Designing a minibinder against a TrmB family regulator

A phenylalanine projected from a helix near the end of the target, a TrmB family transcriptional regulator from unclassified Thermoplasmata, and both helices of a 79-residue minibinder gathered around its ring. All structures and changes in binding described here were computed, and none was checked by measurement.

Target sequence: MGALFKSEAKARIYLFLSVRGGALAYEIAKATCLHPSTIREALSEMCRDGQLERKKIANTGVKGAKRAGRSPYNYSAVPIRNIIKRHVEELESQFRAAIKGRKQSKE

Starting binder: MSEFGFTEEEFDRFMERLEEEFLSEGRGGLFKRAKEQFKEEPSEEAKELFMEFKSRYLEDFRSLFREFRRIYRELRRRR

Computed backbone of the complex, before any changes:
């Protein structure tokens, strides 16, 4: 499987955010029909991997959010061009390594 | 309720953008850099490897394209 996102859950999240725009974690979970624990882990990993961005937002409509839980993030998709560019760079690196490997085995 | 989803038009425009970006980045990145490699050390082995990597890139696009269409159909059906 050569999917850029490595899991169906991440692909669902990316597609939703790319088309819809920014959203909070609970909105993403509802829209993608994914379990909250899956969403939390996937969002964190996708941000670390540069597939999403997140920005803290003010706690509107929920008084004492600091006491009720963590500050909410608005997640948004990194432009698809950046995702593809990173993929191209990864394939290029593999290509260069393969060229070097064949040259060495020849000798 | 409908604000959780997106329209078929919005999905189609995203898919068109995805295809455009894949072709653009393939030509401007992977294919260009492989061409530079050929100039430095041309060989039959390098040509074969390039064709393999080009094929992998195109298959990755097709796989992602199919996956997103599958996901869209599932999400629309649930809405």
């Amino acid at each position: 499987m050569g999917a850029l996102f490595k899991s169906e859950a991440k692909a669902r999240i990316y597609l939703f955010l790319s088309v819809r725009g920014g959203a909070l974690a609970y909105e993403i979970a509802k829209a993608t029909c994914l379990h909250p624990s899956t969403i939390r882990e996937a969002l964190s990993e996708m941000c670390r991997d540069g597939q999403l961005e997140r920005k803290k937002i003010a706690n509107t409509g929920v008084k004492g959010a600091k006491r009720a839980g963590r500050s909410p993030y608005n997640y948004s998709a990194v432009p698809i061009r950046n995702i593809i560019k990173r993929h191209v760079e990864e394939l290029e690196s593999q290509f260069r390594a393969a060229i070097k490997g064949r040259k060495q085995s020849k000798e | 309720m409908s604000e959780f989803g997106f329209t078929e038009e919005e999905f189609d425009r995203f898919m068109e953008r995805l295809e455009e970006e894949f072709l653009s980045e393939g030509r401007g990145g992977l294919f260009k850099r492989a061409k530079e490699q050929f100039k430095e050390e041309p060989s039959e082995e390098a040509k074969e490897l390039f064709m393999e990597f080009k094929s992998r890139y195109l298959e990755d696009f097709r796989s992602l394209f199919r996956e997103f269409r599958r996901i869209y159909r599932e999400l629309r059906r649930r809405r």

That residue, Phe95, shared a hydrophobic stretch of the target with Ile84, Val88 and Leu91, while another patch surrounded Leu15 and Val19. Each new design was made from the best so far, the working design, and compared with it.

The first design combined F68V and I71L in the binder's second helix. Phe68 had touched target Phe5, Ala11 and Leu15, and Ile71 had touched Ala11, Arg12 and Leu15. The modelled interaction became far weaker. Val68 reached only target Met1, and Leu71 lay against Glu8 and Ala11, suggesting that the pair left Phe5 and Leu15 poorly covered.

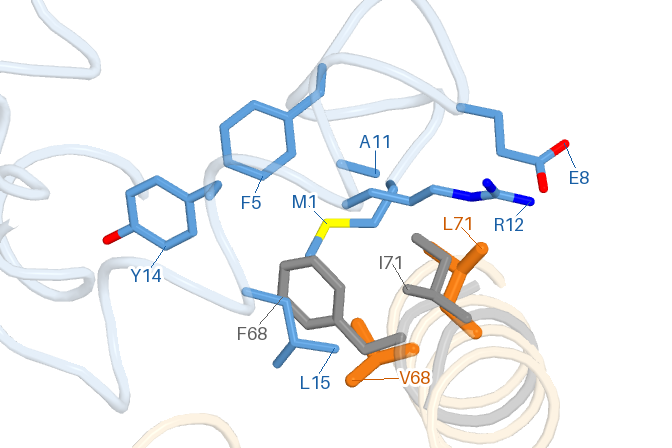
F68V and I71L near target Phe5, Ala11 and Leu15, with old side chains gray, new ones orange and target residues blue. Throughout, dashed lines are the polar contacts of just the one model drawn; the text follows the consensus of the predictions, so the two can differ.

E41N changed a loop glutamate paired with target Lys103, and E67L changed a second-helix glutamate resting on Ala11. The score was essentially unchanged. Asn41 had no steady partner, while Leu67 met target Glu8 and Ala11. Binder Glu21 also lost its salt bridge to Arg81, so neither bridge appeared essential.

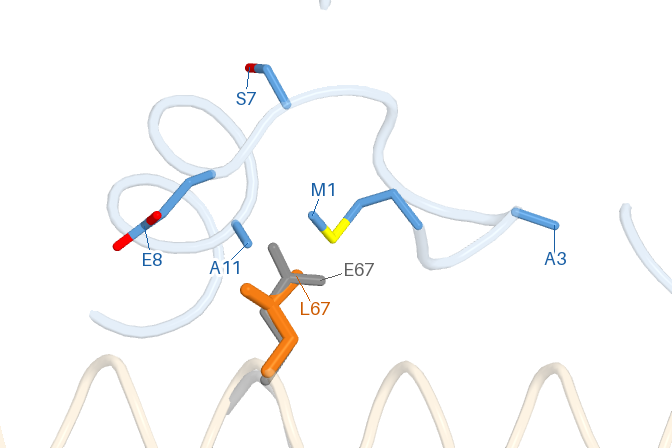
E67L beside target Glu8 and Ala11.

Next came L30M, at a first-helix leucine touching target Leu91 and Glu92, and E41D, which shortened Lys103's partner. This design scored about level. Met30 contacted target Val88 and Glu92. Asp41 only grazed Lys103, but a new salt bridge from binder Glu45 to Arg102 may have compensated.

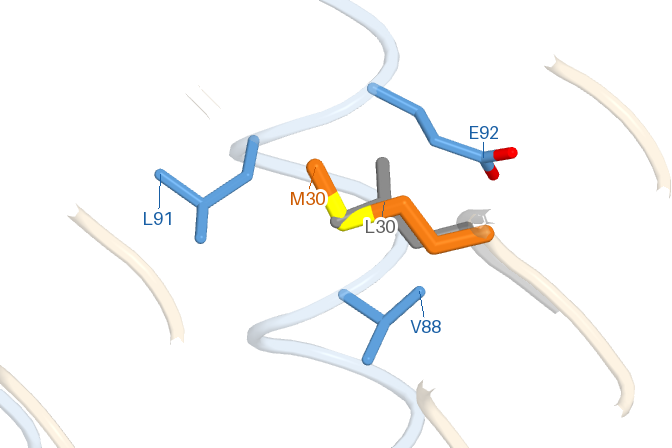
L30M among target Val88, Leu91 and Glu92.

In the second helix, E45Q altered a residue that skimmed target Arg102, and L64K altered one seated on Phe5. The result was far inferior by the score. Lys64 lay against target Leu4 instead, and binder Arg56 lost its hydrogen bond to Gln94. Placing a charge on a hydrophobic patch was the likelier cause, though it was not tested alone.

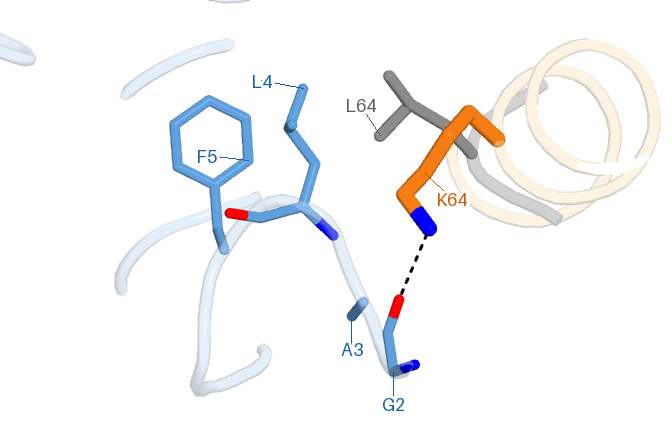
L64K near target Leu4 and Phe5.

E3D changed a residue of the binder's opening loop with no steady contact, while L75N replaced a second-helix leucine lying on target Thr32. The modelled interaction held steady. Asp3 stayed free and Asn75 merely brushed target Ala31, but binder Phe4 now met Thr32, perhaps standing in for the leucine.

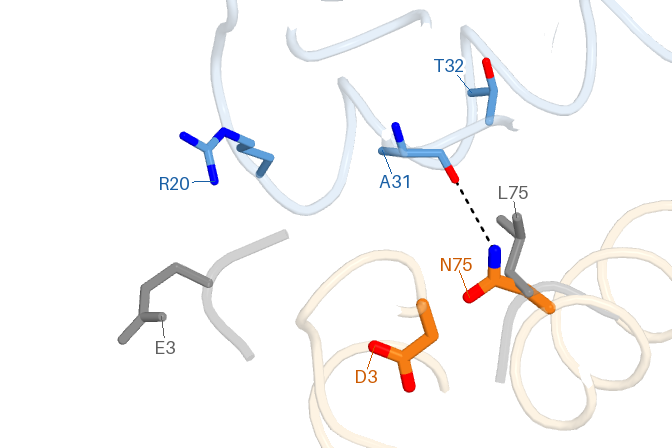
L75N and E3D with target Arg20, Ala31 and Thr32.

E21K and F22L changed first-helix neighbors. Glu21 had formed a salt bridge with target Arg81, and Phe22 had touched Leu4 and Ile84. Together they made the modelled interaction much weaker. Lys21 moved to target Ile80, and Leu22 kept only Ile84. Both the bridge and the Leu4 contact had been lost harmlessly in separate designs, so a positive charge near Arg81 or the missing ring may have mattered more.

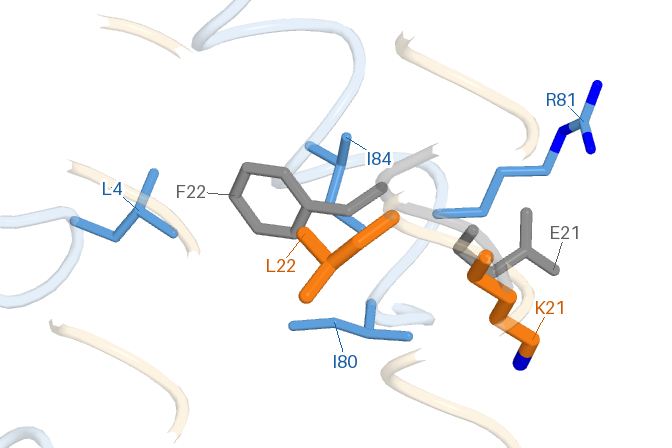
E21K and F22L near target Leu4, Ile80, Arg81 and Ile84.

Back in the opening loop, E3R and F4P replaced the unengaged Glu3 and a phenylalanine that grazed target Phe16, Arg20 and Ala31. The score hardly moved. Arg3 found no lasting partner and Pro4 only skimmed Arg20, consistent with a loop that contributed little in this pose.

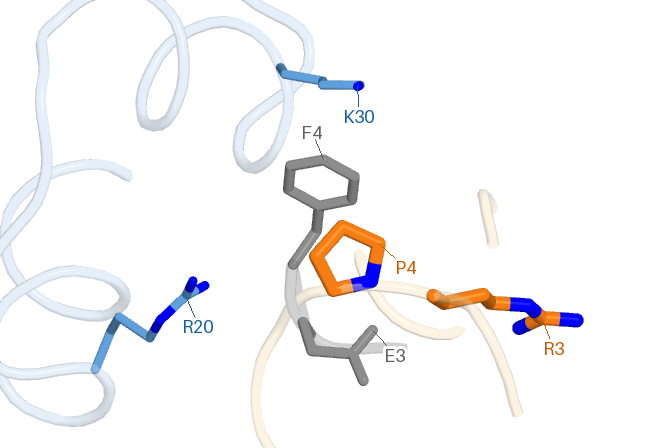
F4P and E3R near target Arg20 and Lys30.

R33H replaced a first-helix arginine that paired with target Glu92 but also lay near Arg96, and R79Y changed the binder's free end. The design was inferior by the score. His33 touched Glu92 and hydrogen-bonded to Arg96, while Tyr79 brushed target Lys30 and Cys33. These contacts probably did not repay the lost salt bridge, since histidine is mostly uncharged.

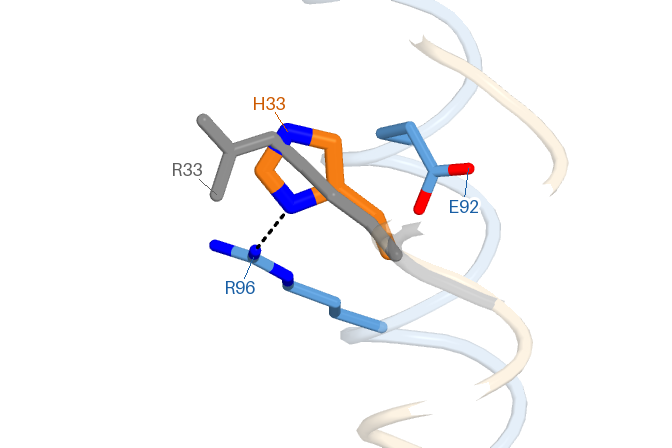
R33H beside target Glu92 and Arg96.

Q37I, at a first-helix glutamine on target Phe95, was joined by E67K, at the glutamate on Ala11. The modelled interaction stayed much the same. Ile37 touched target Phe95 and Arg96, and Lys67 added hydrogen bonds to the backbone of Phe5 and Lys6. Having accepted acidic, nonpolar and basic side chains, binder position 67 seemed permissive.

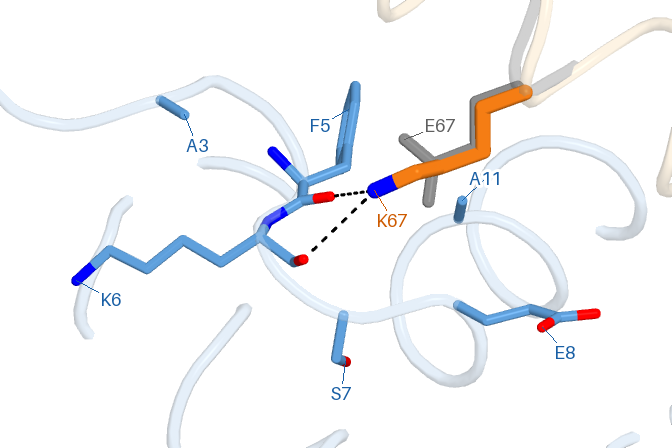
E67K with target Phe5, Lys6 and Ala11.

F14H and F53Q changed an aromatic residue in each binder helix. Phe14 had covered target Leu15, Ser18 and Val19, and Phe53 had covered Leu91, Gln94, Phe95 and Ala98. The modelled interaction weakened. His14 hydrogen-bonded to Ser18 but left Leu15, and Gln53 retained only Phe95. Polar side chains apparently suited one or both surfaces poorly. The starting binder remained the working design.

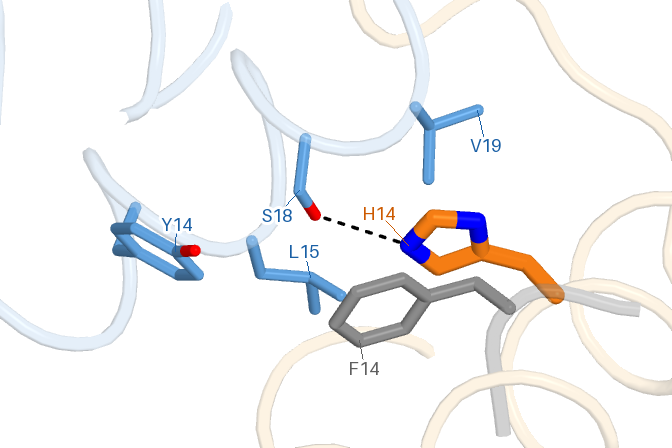
F14H near target Leu15, Ser18 and Val19.

E3F replaced the free loop glutamate, and E10R replaced a first-helix glutamate that just reached target Val19. This pair was superior by the score and entered the working design. Phe3 rested on target Ala31, while Arg10 lay along Val19 and hydrogen-bonded to the backbone of Arg20. The backbone of binder Phe4 also bonded to Arg20. The substitutions seemed to fasten down the binder's N-terminal region, although their shares could not be separated.

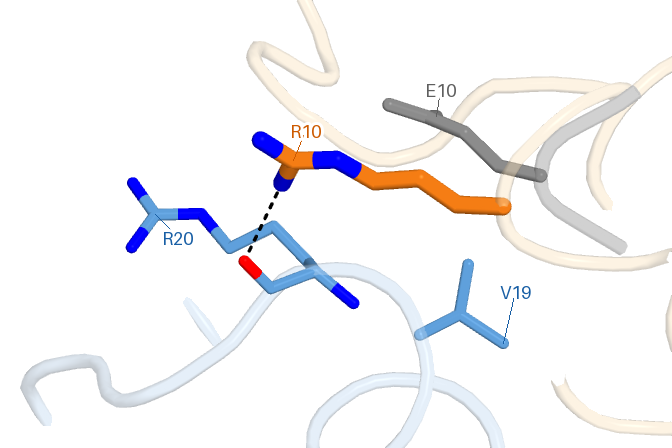
E10R beside target Val19 and Arg20.

Y57F removed the hydroxyl from a second-helix tyrosine touching target His87, Val88 and Leu91, and F68V again replaced the ring over Phe5, Ala11 and Leu15. The design proved far inferior by the score. Its pose was too uncertain for contacts to explain the result. Suspicion fell on F68V, shared with an earlier large loss, but the effect of Y57F remained unknown.

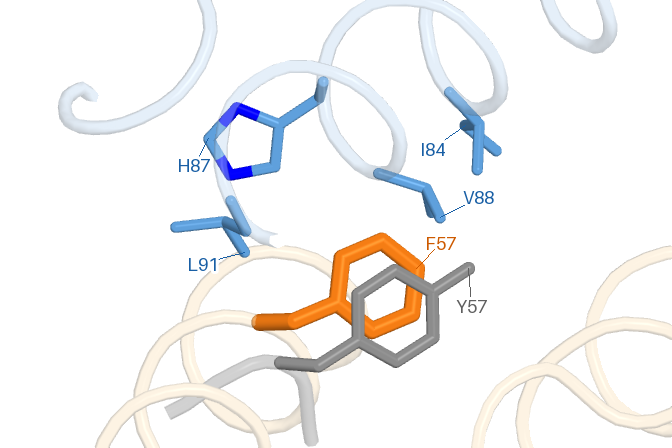
Y57F with target His87, Val88 and Leu91.

E41D and E52D shortened two binder glutamates, the first paired with target Lys103 and the second without a steady partner. No appreciable change in score followed. Asp41 still touched Lys103 but formed its salt bridge with Arg102, and Asp52 stayed free. This basic stretch of the target apparently offered alternative partners.

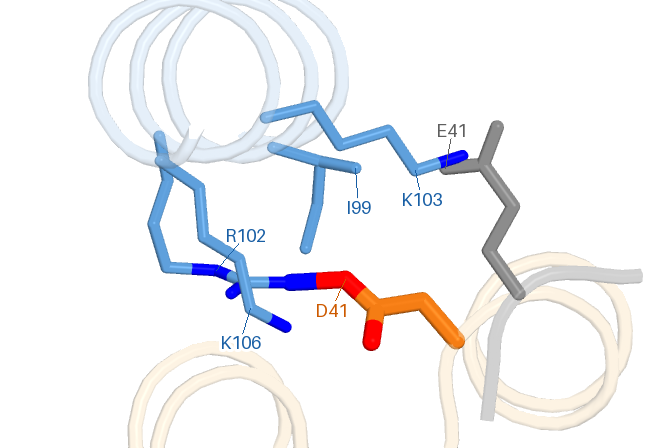
E41D near target Arg102 and Lys103.

F14L and I71V trimmed two hydrophobic side chains. Binder Phe14 by now spanned target Tyr14, Leu15, Ser18, Val19 and Ile80, while Ile71 touched Ala11, Arg12 and Leu15. A far weaker modelled interaction resulted. Leu14 kept only Ile80, Val71 lost Ala11, and the binder's opening loop shed contacts. The smaller residues probably left this patch underfilled.

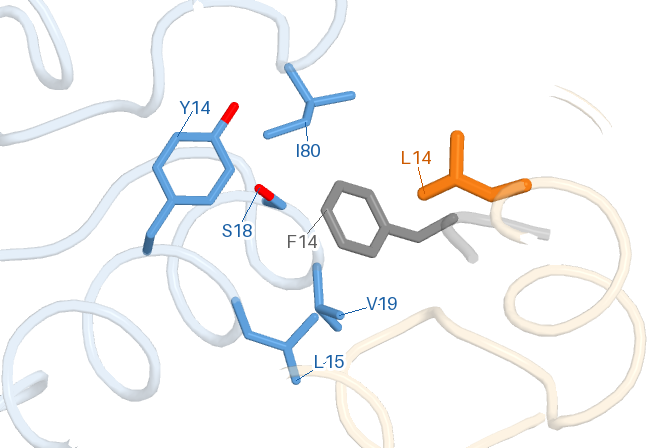
F14L among target Tyr14, Leu15, Val19 and Ile80.

F4W enlarged the loop residue whose backbone bonded to target Arg20, and E45D shortened a glutamate that touched Arg102 and paired with Lys106. The design roughly tied with the working design. Trp4 reached target Leu15, Phe16 and the Ala31 backbone, and Asp45 bridged to both Arg102 and Lys106. However, binder Phe6 lost Phe16 and Val19, so gains may have been offset by losses.

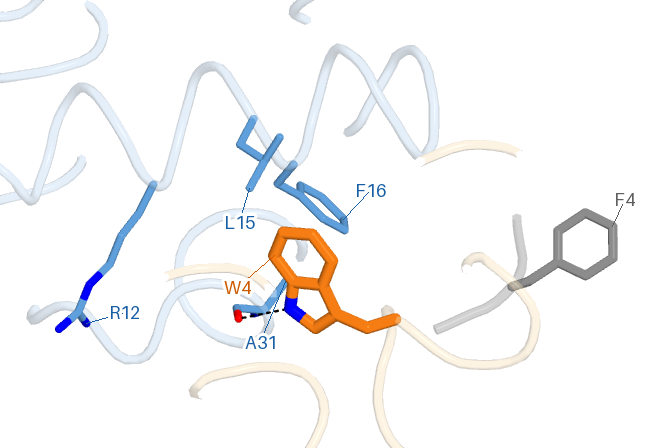
F4W near target Leu15, Phe16 and Ala31, with the old binder laid onto the new pose.

R10K changed the arginine on target Val19 and Arg20, while F14Y added a hydroxyl to the ring reaching from target Tyr14 to Ile80. The modelled interaction got weaker. Lys10 made no stable contact, and the new tyrosine kept only target Leu15, Ser18 and Val19. Arginine's hydrogen-bonding geometry, the unmodified ring, or both seemed to matter.

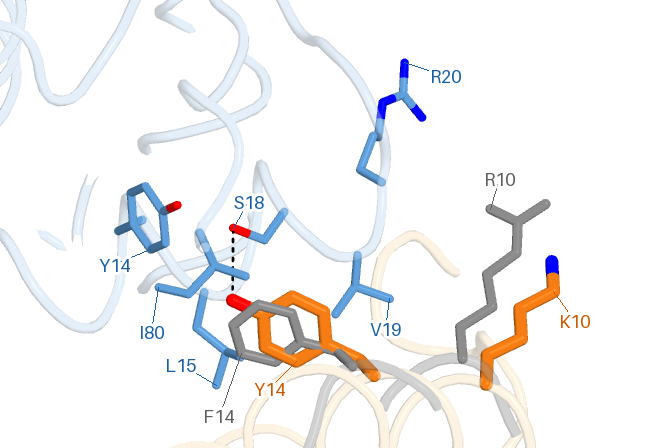
F14Y and R10K with target Tyr14, Val19, Arg20 and Ile80.

L49E and F53L lay in the second helix, where Leu49 had touched target Phe95, Ala98, Ile99 and Arg102, and Phe53 now touched Gln94 and Phe95. By the score this design was superior, and both substitutions were kept. Glu49 still lay against Phe95 and Ala98 and added a salt bridge to Arg102, while Leu53 met Leu91 and Phe95. Glutamate plausibly suited the border between nonpolar and basic surfaces, and leucine preserved a hydrophobic character that the earlier glutamine at position 53 lacked. Neither was tested alone.

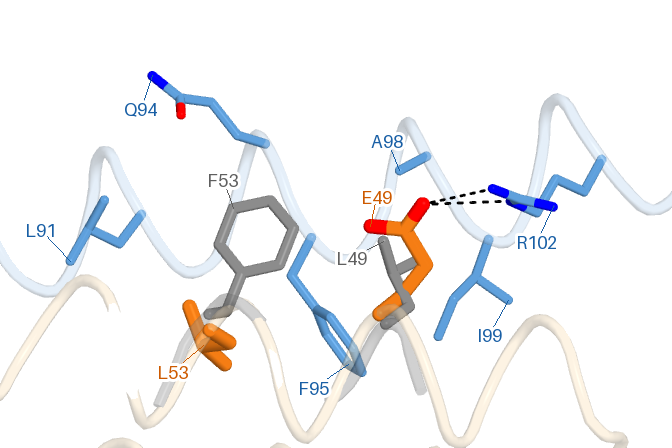
L49E and F53L around target Leu91, Phe95 and Arg102.

F4M changed the loop residue bonded to target Arg20, and E74M replaced a second-helix glutamate paired with Arg12 but close to Glu8. The modelled interaction was about as strong as before, and neither was adopted. Met4 kept the backbone bond, and Met74 rested on Arg12. Relief from repulsion may have balanced the lost salt bridge.

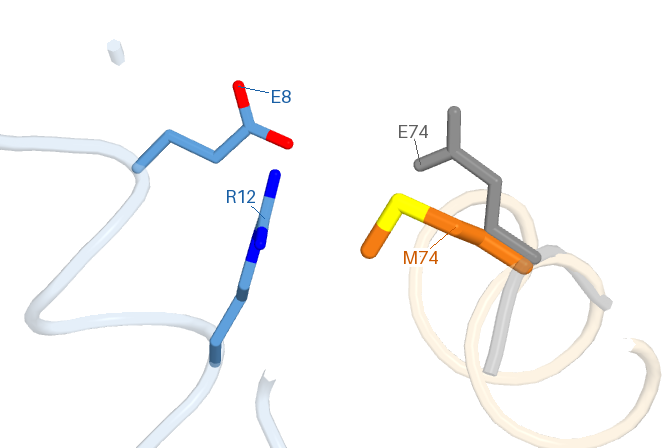
E74M beside target Glu8 and Arg12.

The best design overall carried E3F, E10R, L49E and F53L. It was far superior to the start by the score, and its interface was predicted with confidence.

Final binder: MSFFGFTEERFDRFMERLEEEFLSEGRGGLFKRAKEQFKEEPSEEAKEEFMELKSRYLEDFRSLFREFRRIYRELRRRR

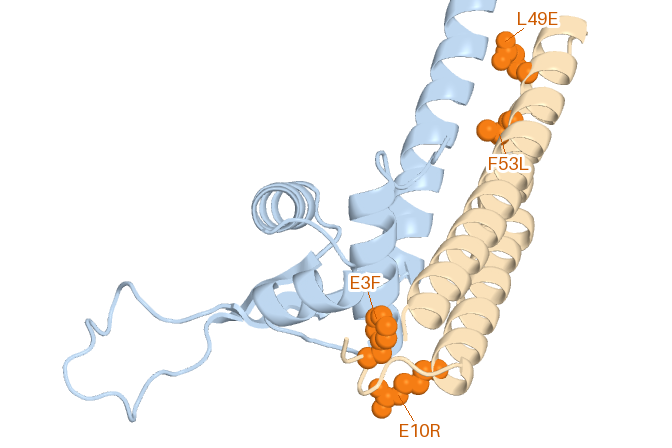
The final complex, with the target pale blue, the binder pale orange and the substituted side chains as orange spheres.

The predictions favored broad hydrophobic coverage of two target surfaces. Around target Phe5, Leu15 and Val19, they favored phenylalanines at binder positions 14 and 68, supported by Leu64 and Ile71. Along the helix bearing target Phe95, binder Phe22, Leu30, Phe50, Leu53 and Tyr57 supplied the packing, and position 53 did not need a ring. At the edges, the preferred design placed Phe3 on target Ala31, Arg10 by the Arg20 backbone, Arg33 opposite Glu92, and acidic residues facing Arg102, Lys103 and Lys106.

Because substitutions came in pairs, the lessons for single positions remained inferences. With that limit, the predictions argued against shrinking binder positions 14 or 68, adding polarity at 14, placing lysine at 21 or 64, and giving up the arginines at 10 and 33.